Engineer: Which surface of the target does the binder cover?

Analyst: The target is a bacterial helix-turn-helix protein, and the binder, an antibody Fv, covers a patch of helices and adjoining loops that mixes hydrophobic and charged side chains. Every complex here is a computer model, and every binding outcome is a prediction from those models.

Engineer: The target sequence is: MTISDEKFKIALARSGLTIGQAAERAGISRQRYAMILNQKNVTPQALGKIARSLGVDVTEIIDAKFIVTENNN

The starting heavy and light chains are: VH: QVQLQQPGTDLVKPGASVKLSCKASGYTFDGRFMHWVKQRPGQGLEWIGNIYALDDYINQNEKFKNKATLTVDKSSSTAYMHLSSLTSEDSAVYYCAIIGYETSYWGQGTTLTVSS VL: DIVMTQSQKFMSTSVGDRVSVTCKASQNIGNALAWYQQKPGQSPKALIYSASNRYSGVPDRFTGSGSGTDFTLTISDVQSEDLTEYFCEQFNSTGLTFGGGTKLEIK

Folding the sequences together gives this model.
């Protein structure tokens, strides 16, 4: 799974956090946080940490081609 | 499924305070921001702010910083908005919502009437 | 703040028509725009996310288009239940902002 740069930037903007604050929330270093954002194959566990740090579901930050899109009913 | 339960109506006097509630179910409450939105009769929607239930982190519209106070009770999965010093301009429907890139869940809204 | 403008507050249409509701952002928001429908006495119902993607269960007659600053919701083959209010919402920033709404009325 790959993190979408566009979706991440939007989620980060909406959270009101800096990357440093988001990394602190995730319980990992800023350097590790940045490494996860650039990985071509992000583990589910790492993806979960990024999403939770931003207050969003994982589907809001992954590339659309790797998800089954579900609508809000 | 996500559900956000709000009381339907509340009637209060000018100058009083009120605490509006939003009980959440069907998702991890402390993993998402809860938004609050105001809609006056015949008017558009106005964002009040949000709160992240895990650590009580708040982003708030500056316009409402002296009007609205956002809190959560994680044990009951309930978000609260306290409105102070009520005037007729505070008469509105108030929604709680989970709003994201691909998600949009709204409570049914609480109609607040501020009347002498 | 990102201001969202819906220049038409009211639009007249007929069942079976094609109508387009517009929304303009005060700055480039990419595709971070949603469209909502709101019937009287009800909470907003999401129709479109990411400018052009329909939520599950939303009829094919609802189409979103545009990016950057200019966005359009098009309703083809208008049904009687579609004669209600529509508004846009940007989610490209910490604060959400909403268009003022467009009410569709029977011609």
């Amino acid at each position: 799974m790959t993190i979408s740069d566009e979706k991440f930037k939007i989620a980060l903007a909406r959270s009101g956090l800096t990357i440093g604050q988001a990394a602190e929330r995730a319980g990992i270093s800023r350097q590790r946080y940045a490494m996860i954002l650039n990985q071509k194959n992000v583990t589910p566990q790492a993806l979960g940490k990024i999403a939770r740090s931003l207050g969003v579901d994982v589907t809001e930050i992954i590339d659309a081609k790797f998800i089954v899109t579900e609508n809000n009913n | 499924q996500v559900q956000l339960q709000q009381p339907g109506t509340d009637l209060v006097k000018p100058g009083a305070s009120v605490k509006l509630s939003c009980k959440a179910s069907g998702y991890t409450f402390d993993g998402r921001f809860m938004h609050w939105v105001k809609q006056r009769p015949g008017q558009g929607l106005e964002w009040i702010g949000n709160i992240y239930a895990l650590d009580d982190y708040i982003n708030q519209n500056e316009k409402f910083k002296n009007k609205a106070t956002l809190t959560v009770d994680k044990s009951s999965s309930t978000a609260y908005m306290h409105l102070s010093s009520l005037t007729s301009e505070d008469s509105a429907v108030y929604y709680c919502a989970i709003i994201g890139y691909e998600t949009s869940y709204w409570g049914q809204g609480t109609t607040l009437t501020v009347s002498s | 703040d990102i201001v969202m403008t819906q220049s038409q507050k009211f639009m007249s249409t007929s069942v079976g028509d094609r109508v387009s509701v517009t929304c303009k952002a005060s700055q480039n928001i990419g595709n971070a725009l949603a469209w909502y429908q709101q019937k009287p006495g009800q909470s907003p119902k999401a129709l479109i996310y990411s400018a052009s993607n329909r939520y599950s269960g939303v009829p094919d007659r609802f189409t979103g288009s545009g990016s950057g600053t200019d966005f359009t919701l098009t309703i083809s083959d208008v049904q009687s239940e579609d004669l209600t209010e529509y508004f846009c919402e940007q989610f490209n920033s910490t604060g959400l902002t909403f268009g003022g709404g467009t009410k569709l009325e029977i011609k």

Numbering runs sequentially along each chain, with no antibody scheme. Does the first candidate, light Y55F with light L96I, weaken or strengthen the grip?

Analyst: It weakens the predicted grip, so the start remains the working design. Light Y55, in CDR-L2, has no steady contact, and light L96, in CDR-L3, only grazes target R14. The mutant settles into no reliable pose, so the contacts cannot explain the loss.

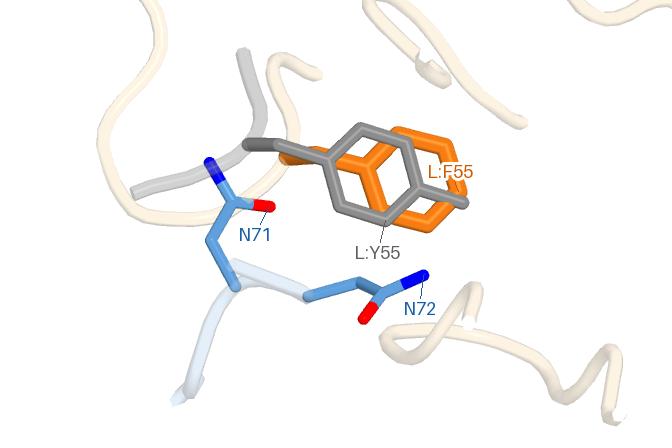
Light Y55F near target N71 and N72, overlaid on the earlier pose, with the old side chain gray, the new one orange and target residues blue. Here and below, any dashes link polar atoms that lie close in one sampled model; the text follows the consensus of the predictions, so the two can differ.

Engineer: Give me a call on heavy Y101V with light A32L: keep, cut or indifferent?

Analyst: Keep; predicted binding improves greatly, and this becomes the working design. In CDR-H3, heavy V101 retains the tyrosine's packing against target K7, I10 and E60 and its backbone hydrogen bond to E60, while adding A11. In CDR-L1, light A32 only brushes target I10, whereas leucine rests against K9. Light Y49 and F91 also gain packing, and heavy E102 gains a backbone bond to target E60. A compact branched side chain may seat better between the helices, but either mutation could be responsible.

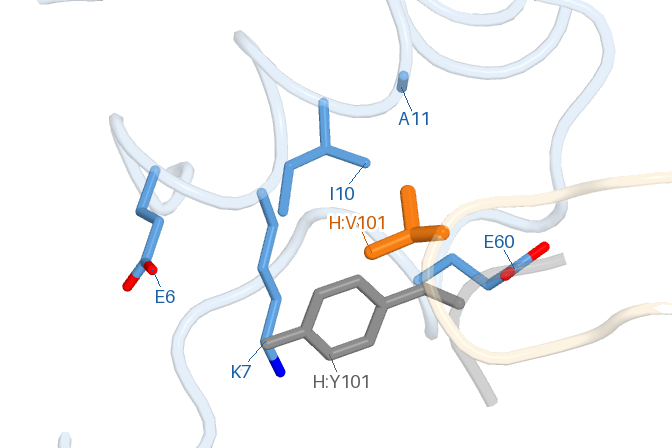
Heavy Y101V with target E6, K7, I10, A11 and E60.

Engineer: Judge heavy G100Y: does binding drop?

Analyst: Yes, it drops in the prediction. This CDR-H3 glycine lies lightly against target R14, V56 and E60. Tyrosine packs against E60, and light Y36 gains a hydrogen bond to target R14, but heavy E102 and T103 lose theirs to target E60. The ring may crowd a loop that needs to lie close.

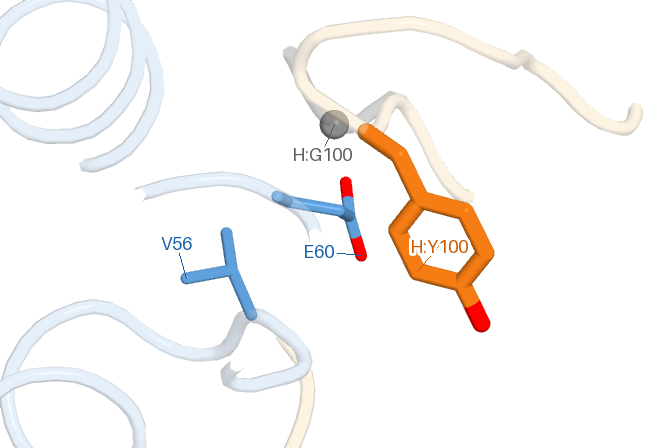
Heavy G100Y with target V56 and E60.

Engineer: With heavy Y57N and heavy E102L, would the binder hold on more firmly?

Analyst: No, less firmly, as modelled. In CDR-H2, heavy N57 gives up the tyrosine's contacts with target L17 and Q21 for packing and a hydrogen bond at R25. Heavy L102 reaches target T69 and E70 but cannot form the glutamate's salt bridge to K7. Heavy N59 also loses its bond to the target S15 backbone. Lost charge pairing or lost aromatic packing could explain the decline.

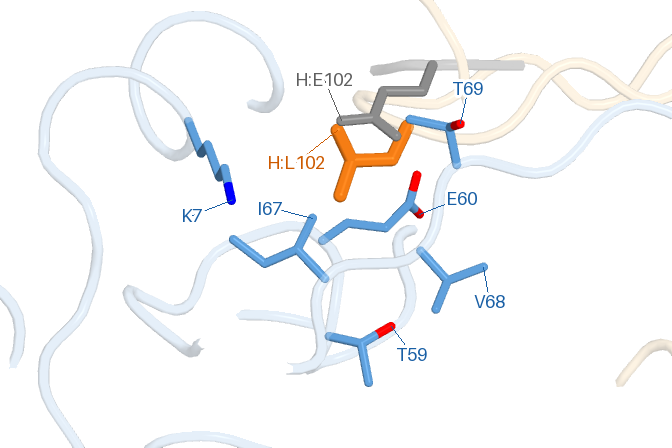
Heavy E102L with target K7, T59, E60 and I67 to T69.

Engineer: How does heavy Y52D with light L32F compare with the working design?

Analyst: It matches closely in predicted affinity and is not carried forward. Heavy Y52, in CDR-H2, lies against target R25 and G55 and hydrogen-bonds to the R52 backbone; aspartate trades the latter contacts for a salt bridge with R25. Light F32 adds target I10 to K9, while light Y49 loses its contact with I10. Gains and losses may cancel.

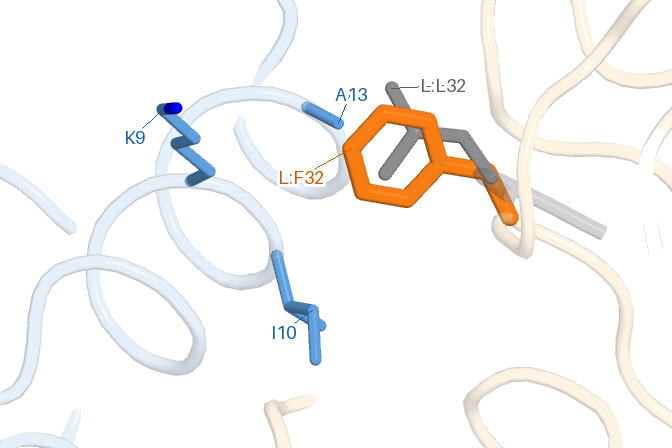
Light L32F with target K9, I10 and A13.

Engineer: Does heavy I99Y with light T94P weaken or strengthen the grip?

Analyst: It strengthens the computed grip, and both mutations enter the working design. Heavy position 99, in CDR-H3, packs against target R14 before and after, but an aromatic ring offers arginine a broad face. In CDR-L3, light P94 meets target G16, where threonine has no steady contact in the preceding design. Light Y36 gains a hydrogen bond to target R14, though heavy E102 and T103 lose theirs to target E60. This pair alone cannot apportion the credit.

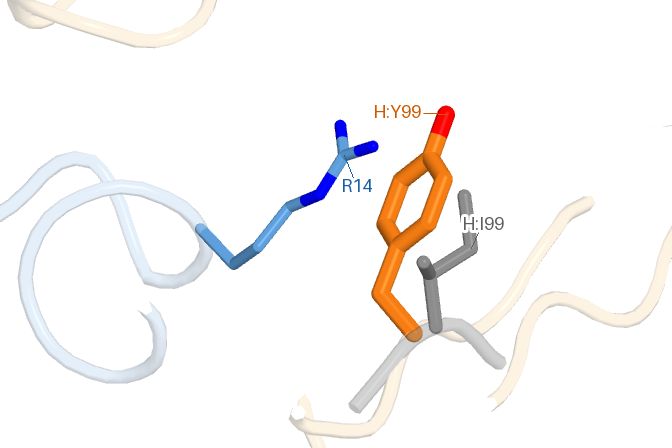
Heavy I99Y with target R14.

Engineer: Your call on heavy R32Q: keep, cut or indifferent?

Analyst: Cut; predicted binding worsens. Heavy R32, in CDR-H1, forms a salt bridge with target E60, while neutral glutamine merely skims G55, V56 and E60. As the only mutation, it suggests that this acidic region favors a positive partner.

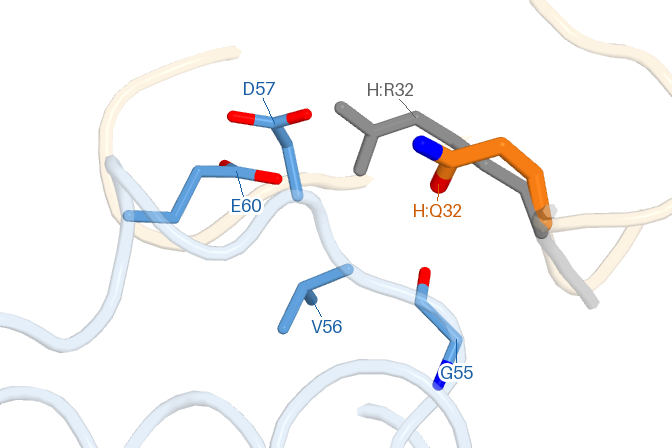
Heavy R32Q with target G55, V56, D57 and E60.

Engineer: Judge heavy R32N with heavy Y57H: does binding drop?

Analyst: Yes, the model has it dropping. Heavy N32 also forfeits the salt bridge to target E60 and hardly reaches G55. Heavy H57 keeps packing against target R25 and adds a hydrogen bond there, but leaves L17. The missing charge could suffice as an explanation, so the histidine's effect is unresolved.

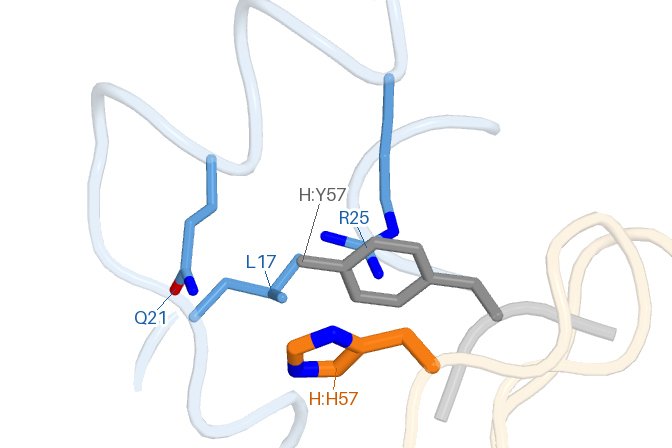
Heavy Y57H with target L17, Q21 and R25.

Engineer: Would heavy F33W with heavy Y52F hold the target more firmly?

Analyst: No, about as firmly as before in the prediction, so the working design stands. Heavy F33, in CDR-H1, covers target S15, L17, L54 and G55. Tryptophan keeps S15 and L17, reaches R25 and hydrogen-bonds to the L54 backbone. Heavy F52 preserves its packing but lacks the hydroxyl that bonds to the target R52 backbone. This region seems to accept different aromatic rings.

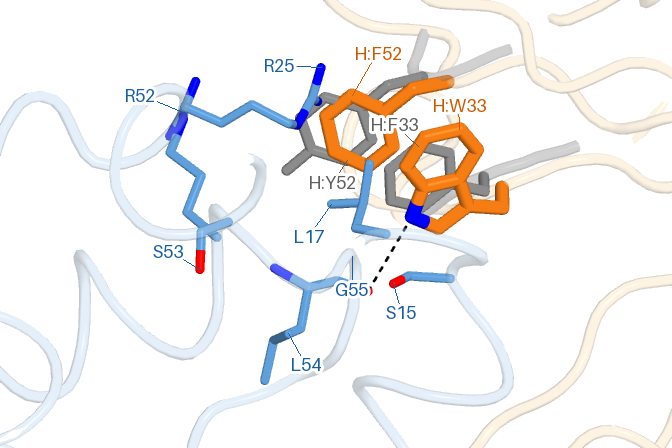
Heavy F33W and Y52F with target S15, L17, R25 and R52 to G55.

Engineer: How does heavy V101A with light G95T compare in affinity?

Analyst: It is predicted to fall far short. Heavy A101 keeps its contacts with target E60 but no longer reaches K7, I10 or A11. Light position 95, in CDR-L3, has no steady contact either way. Lost hydrophobic packing is the likelier cause, though replacing a glycine could also strain that loop.

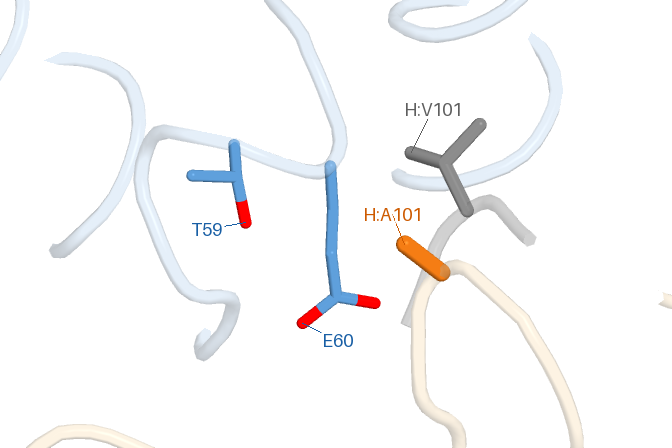
Heavy V101A with target T59 and E60, the old binder overlaid on the new pose.

Engineer: Does light L96F weaken or strengthen the grip?

Analyst: It strengthens the predicted grip and joins the working design. Leucine only grazes target R14, whereas phenylalanine packs against both A13 and R14. This gain belongs to a single mutation, probably because the larger, flat ring fills space beside the arginine.

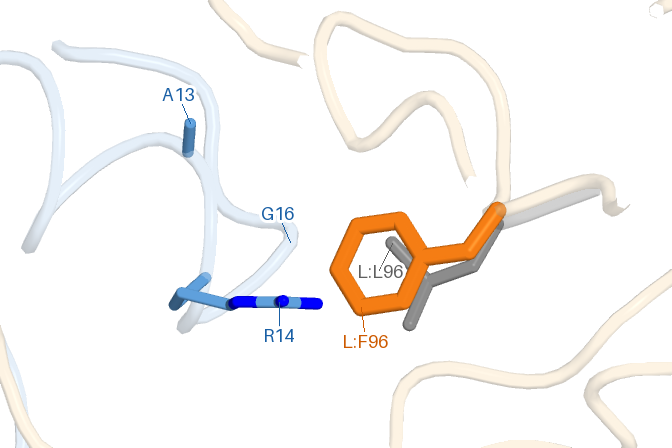
Light L96F with target A13, R14 and G16.

Engineer: Keep, cut or indifferent on heavy N59V with heavy V101R?

Analyst: Cut; modelled binding worsens sharply. In CDR-H2, heavy V59 replaces a hydrogen bond to the target S15 backbone with packing against G16 and L17. Heavy R101 retains only packing against target E60, with no salt bridge despite its charge. The bridges from heavy R32 to target D57 and heavy E102 to target K7 also disappear. A long, charged side chain probably suits the valine's site poorly, though both mutations may contribute.

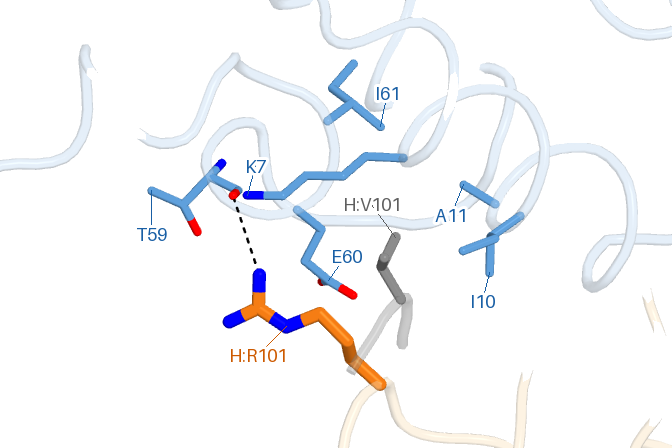
Heavy V101R with target K7, I10, A11 and T59 to I61.

Engineer: Judge heavy Y99L: does binding drop?

Analyst: Yes, predicted binding drops. Both side chains pack against target R14, so the contacts alone do not explain it. An aromatic face may suit the arginine's flat, charged group better than an aliphatic chain, which also fits the earlier gain when tyrosine replaces isoleucine.

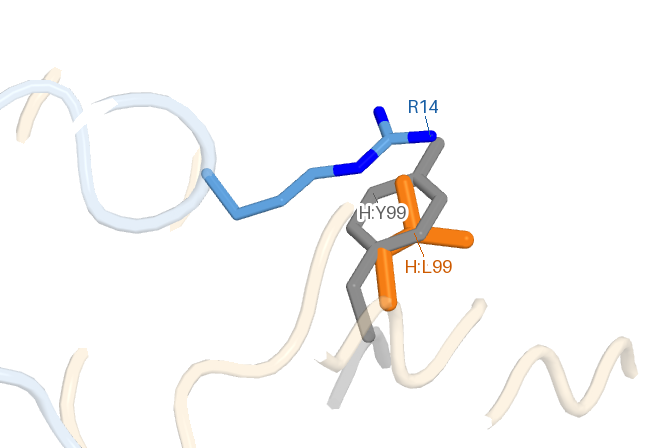
Heavy Y99L with target R14.

Engineer: Would heavy Y52N with light N92D hold on more firmly?

Analyst: No, the expected hold is about the same, and neither is adopted. Heavy N52 loses the bond to the target R52 backbone and only brushes R25 and G55, while heavy F33 picks up packing against target R25, perhaps compensating. Light position 92, in CDR-L3, makes no steady contact with either side chain.

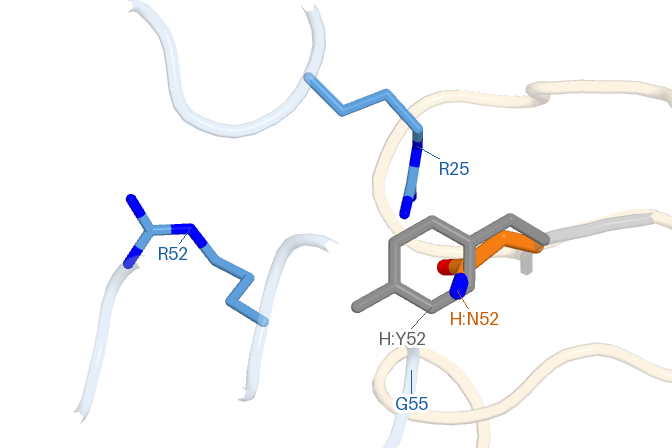
Heavy Y52N with target R25, R52 and G55.

Engineer: How does heavy Y52N compare when paired with light P94G?

Analyst: It closely matches the working design in predicted affinity, so nothing changes. Of the tyrosine's partners, heavy N52 keeps only target R25, which heavy F33 again reaches. Heavy E102 loses its bridge to target K7. Light P94 has no steady contact by now, nor does glycine, so the proline appears dispensable.

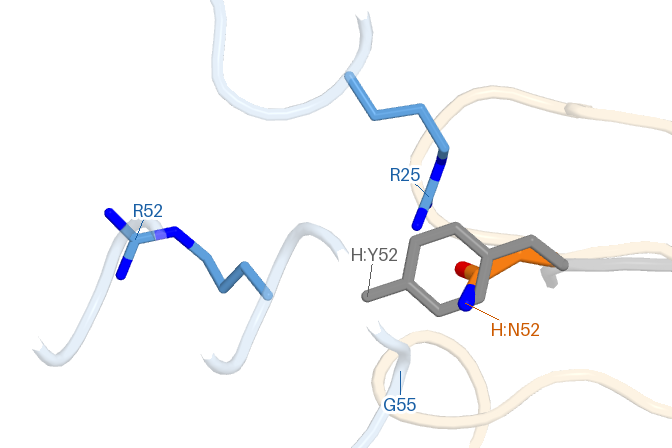
Heavy Y52N, from the candidate with light P94G, beside target R25, R52 and G55.

Engineer: Does heavy F33Y with heavy V101E weaken or strengthen the grip?

Analyst: It greatly weakens the computed grip. Heavy Y33 leaves target L17 but gains hydrogen bonds to R25 and the S53 backbone. Heavy E101 loses target K7, I10 and A11 and puts a negative charge beside E60, and heavy E102 loses its bridge to target K7. The glutamate is the likelier culprit, although it is not tested alone.

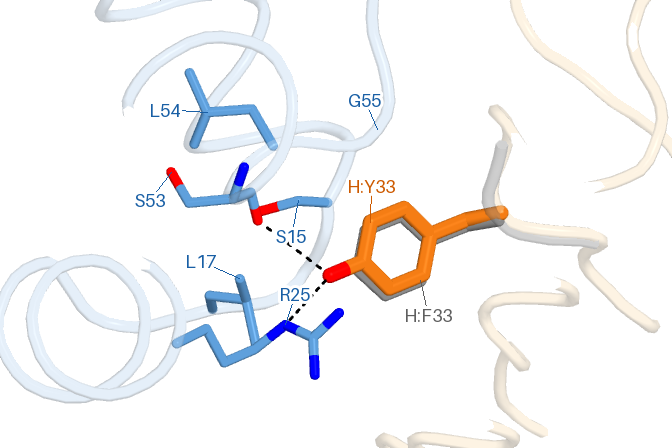
Heavy F33Y with target S15, L17, R25 and S53 to G55.

Engineer: Which design is best overall?

Analyst: The one carrying heavy I99Y and Y101V with light A32L, T94P and L96F. Its predicted binding is far better than the start's, and its interface is modelled with confidence.

Its sequences are: VH: QVQLQQPGTDLVKPGASVKLSCKASGYTFDGRFMHWVKQRPGQGLEWIGNIYALDDYINQNEKFKNKATLTVDKSSSTAYMHLSSLTSEDSAVYYCAIYGVETSYWGQGTTLTVSS VL: DIVMTQSQKFMSTSVGDRVSVTCKASQNIGNLLAWYQQKPGQSPKALIYSASNRYSGVPDRFTGSGSGTDFTLTISDVQSEDLTEYFCEQFNSPGFTFGGGTKLEIK

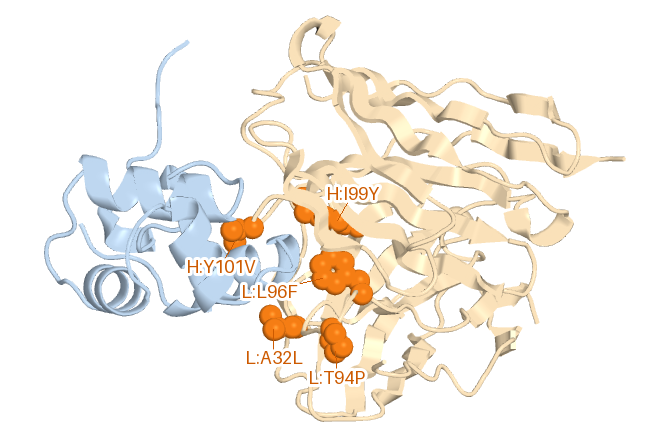
The whole final complex, with the target pale blue, the binder pale orange and side chains that differ from the start as orange spheres.

Engineer: What does this target want from a binder?

Analyst: The predictions favor a compact hydrophobic side chain, valine, at heavy 101, against target K7, I10 and A11. Around target R14 they favor aromatic rings at heavy 99 and light 96, alongside light F91, a salt bridge from light E89 and a hydrogen bond from light Y36. They also favor arginine at heavy 32, facing target D57 and E60.

An aromatic at heavy 33 covers the target surface around S15. Heavy Y57, N59 and E102 seem worth retaining, though none is changed alone, while heavy 52 and light 94 appear tolerant. The predictions argue against a bulky ring at heavy 100, a neutral residue at heavy 32 and leucine at heavy 99. The steepest predicted losses all come in paired mutations that put alanine or a charge at heavy 101.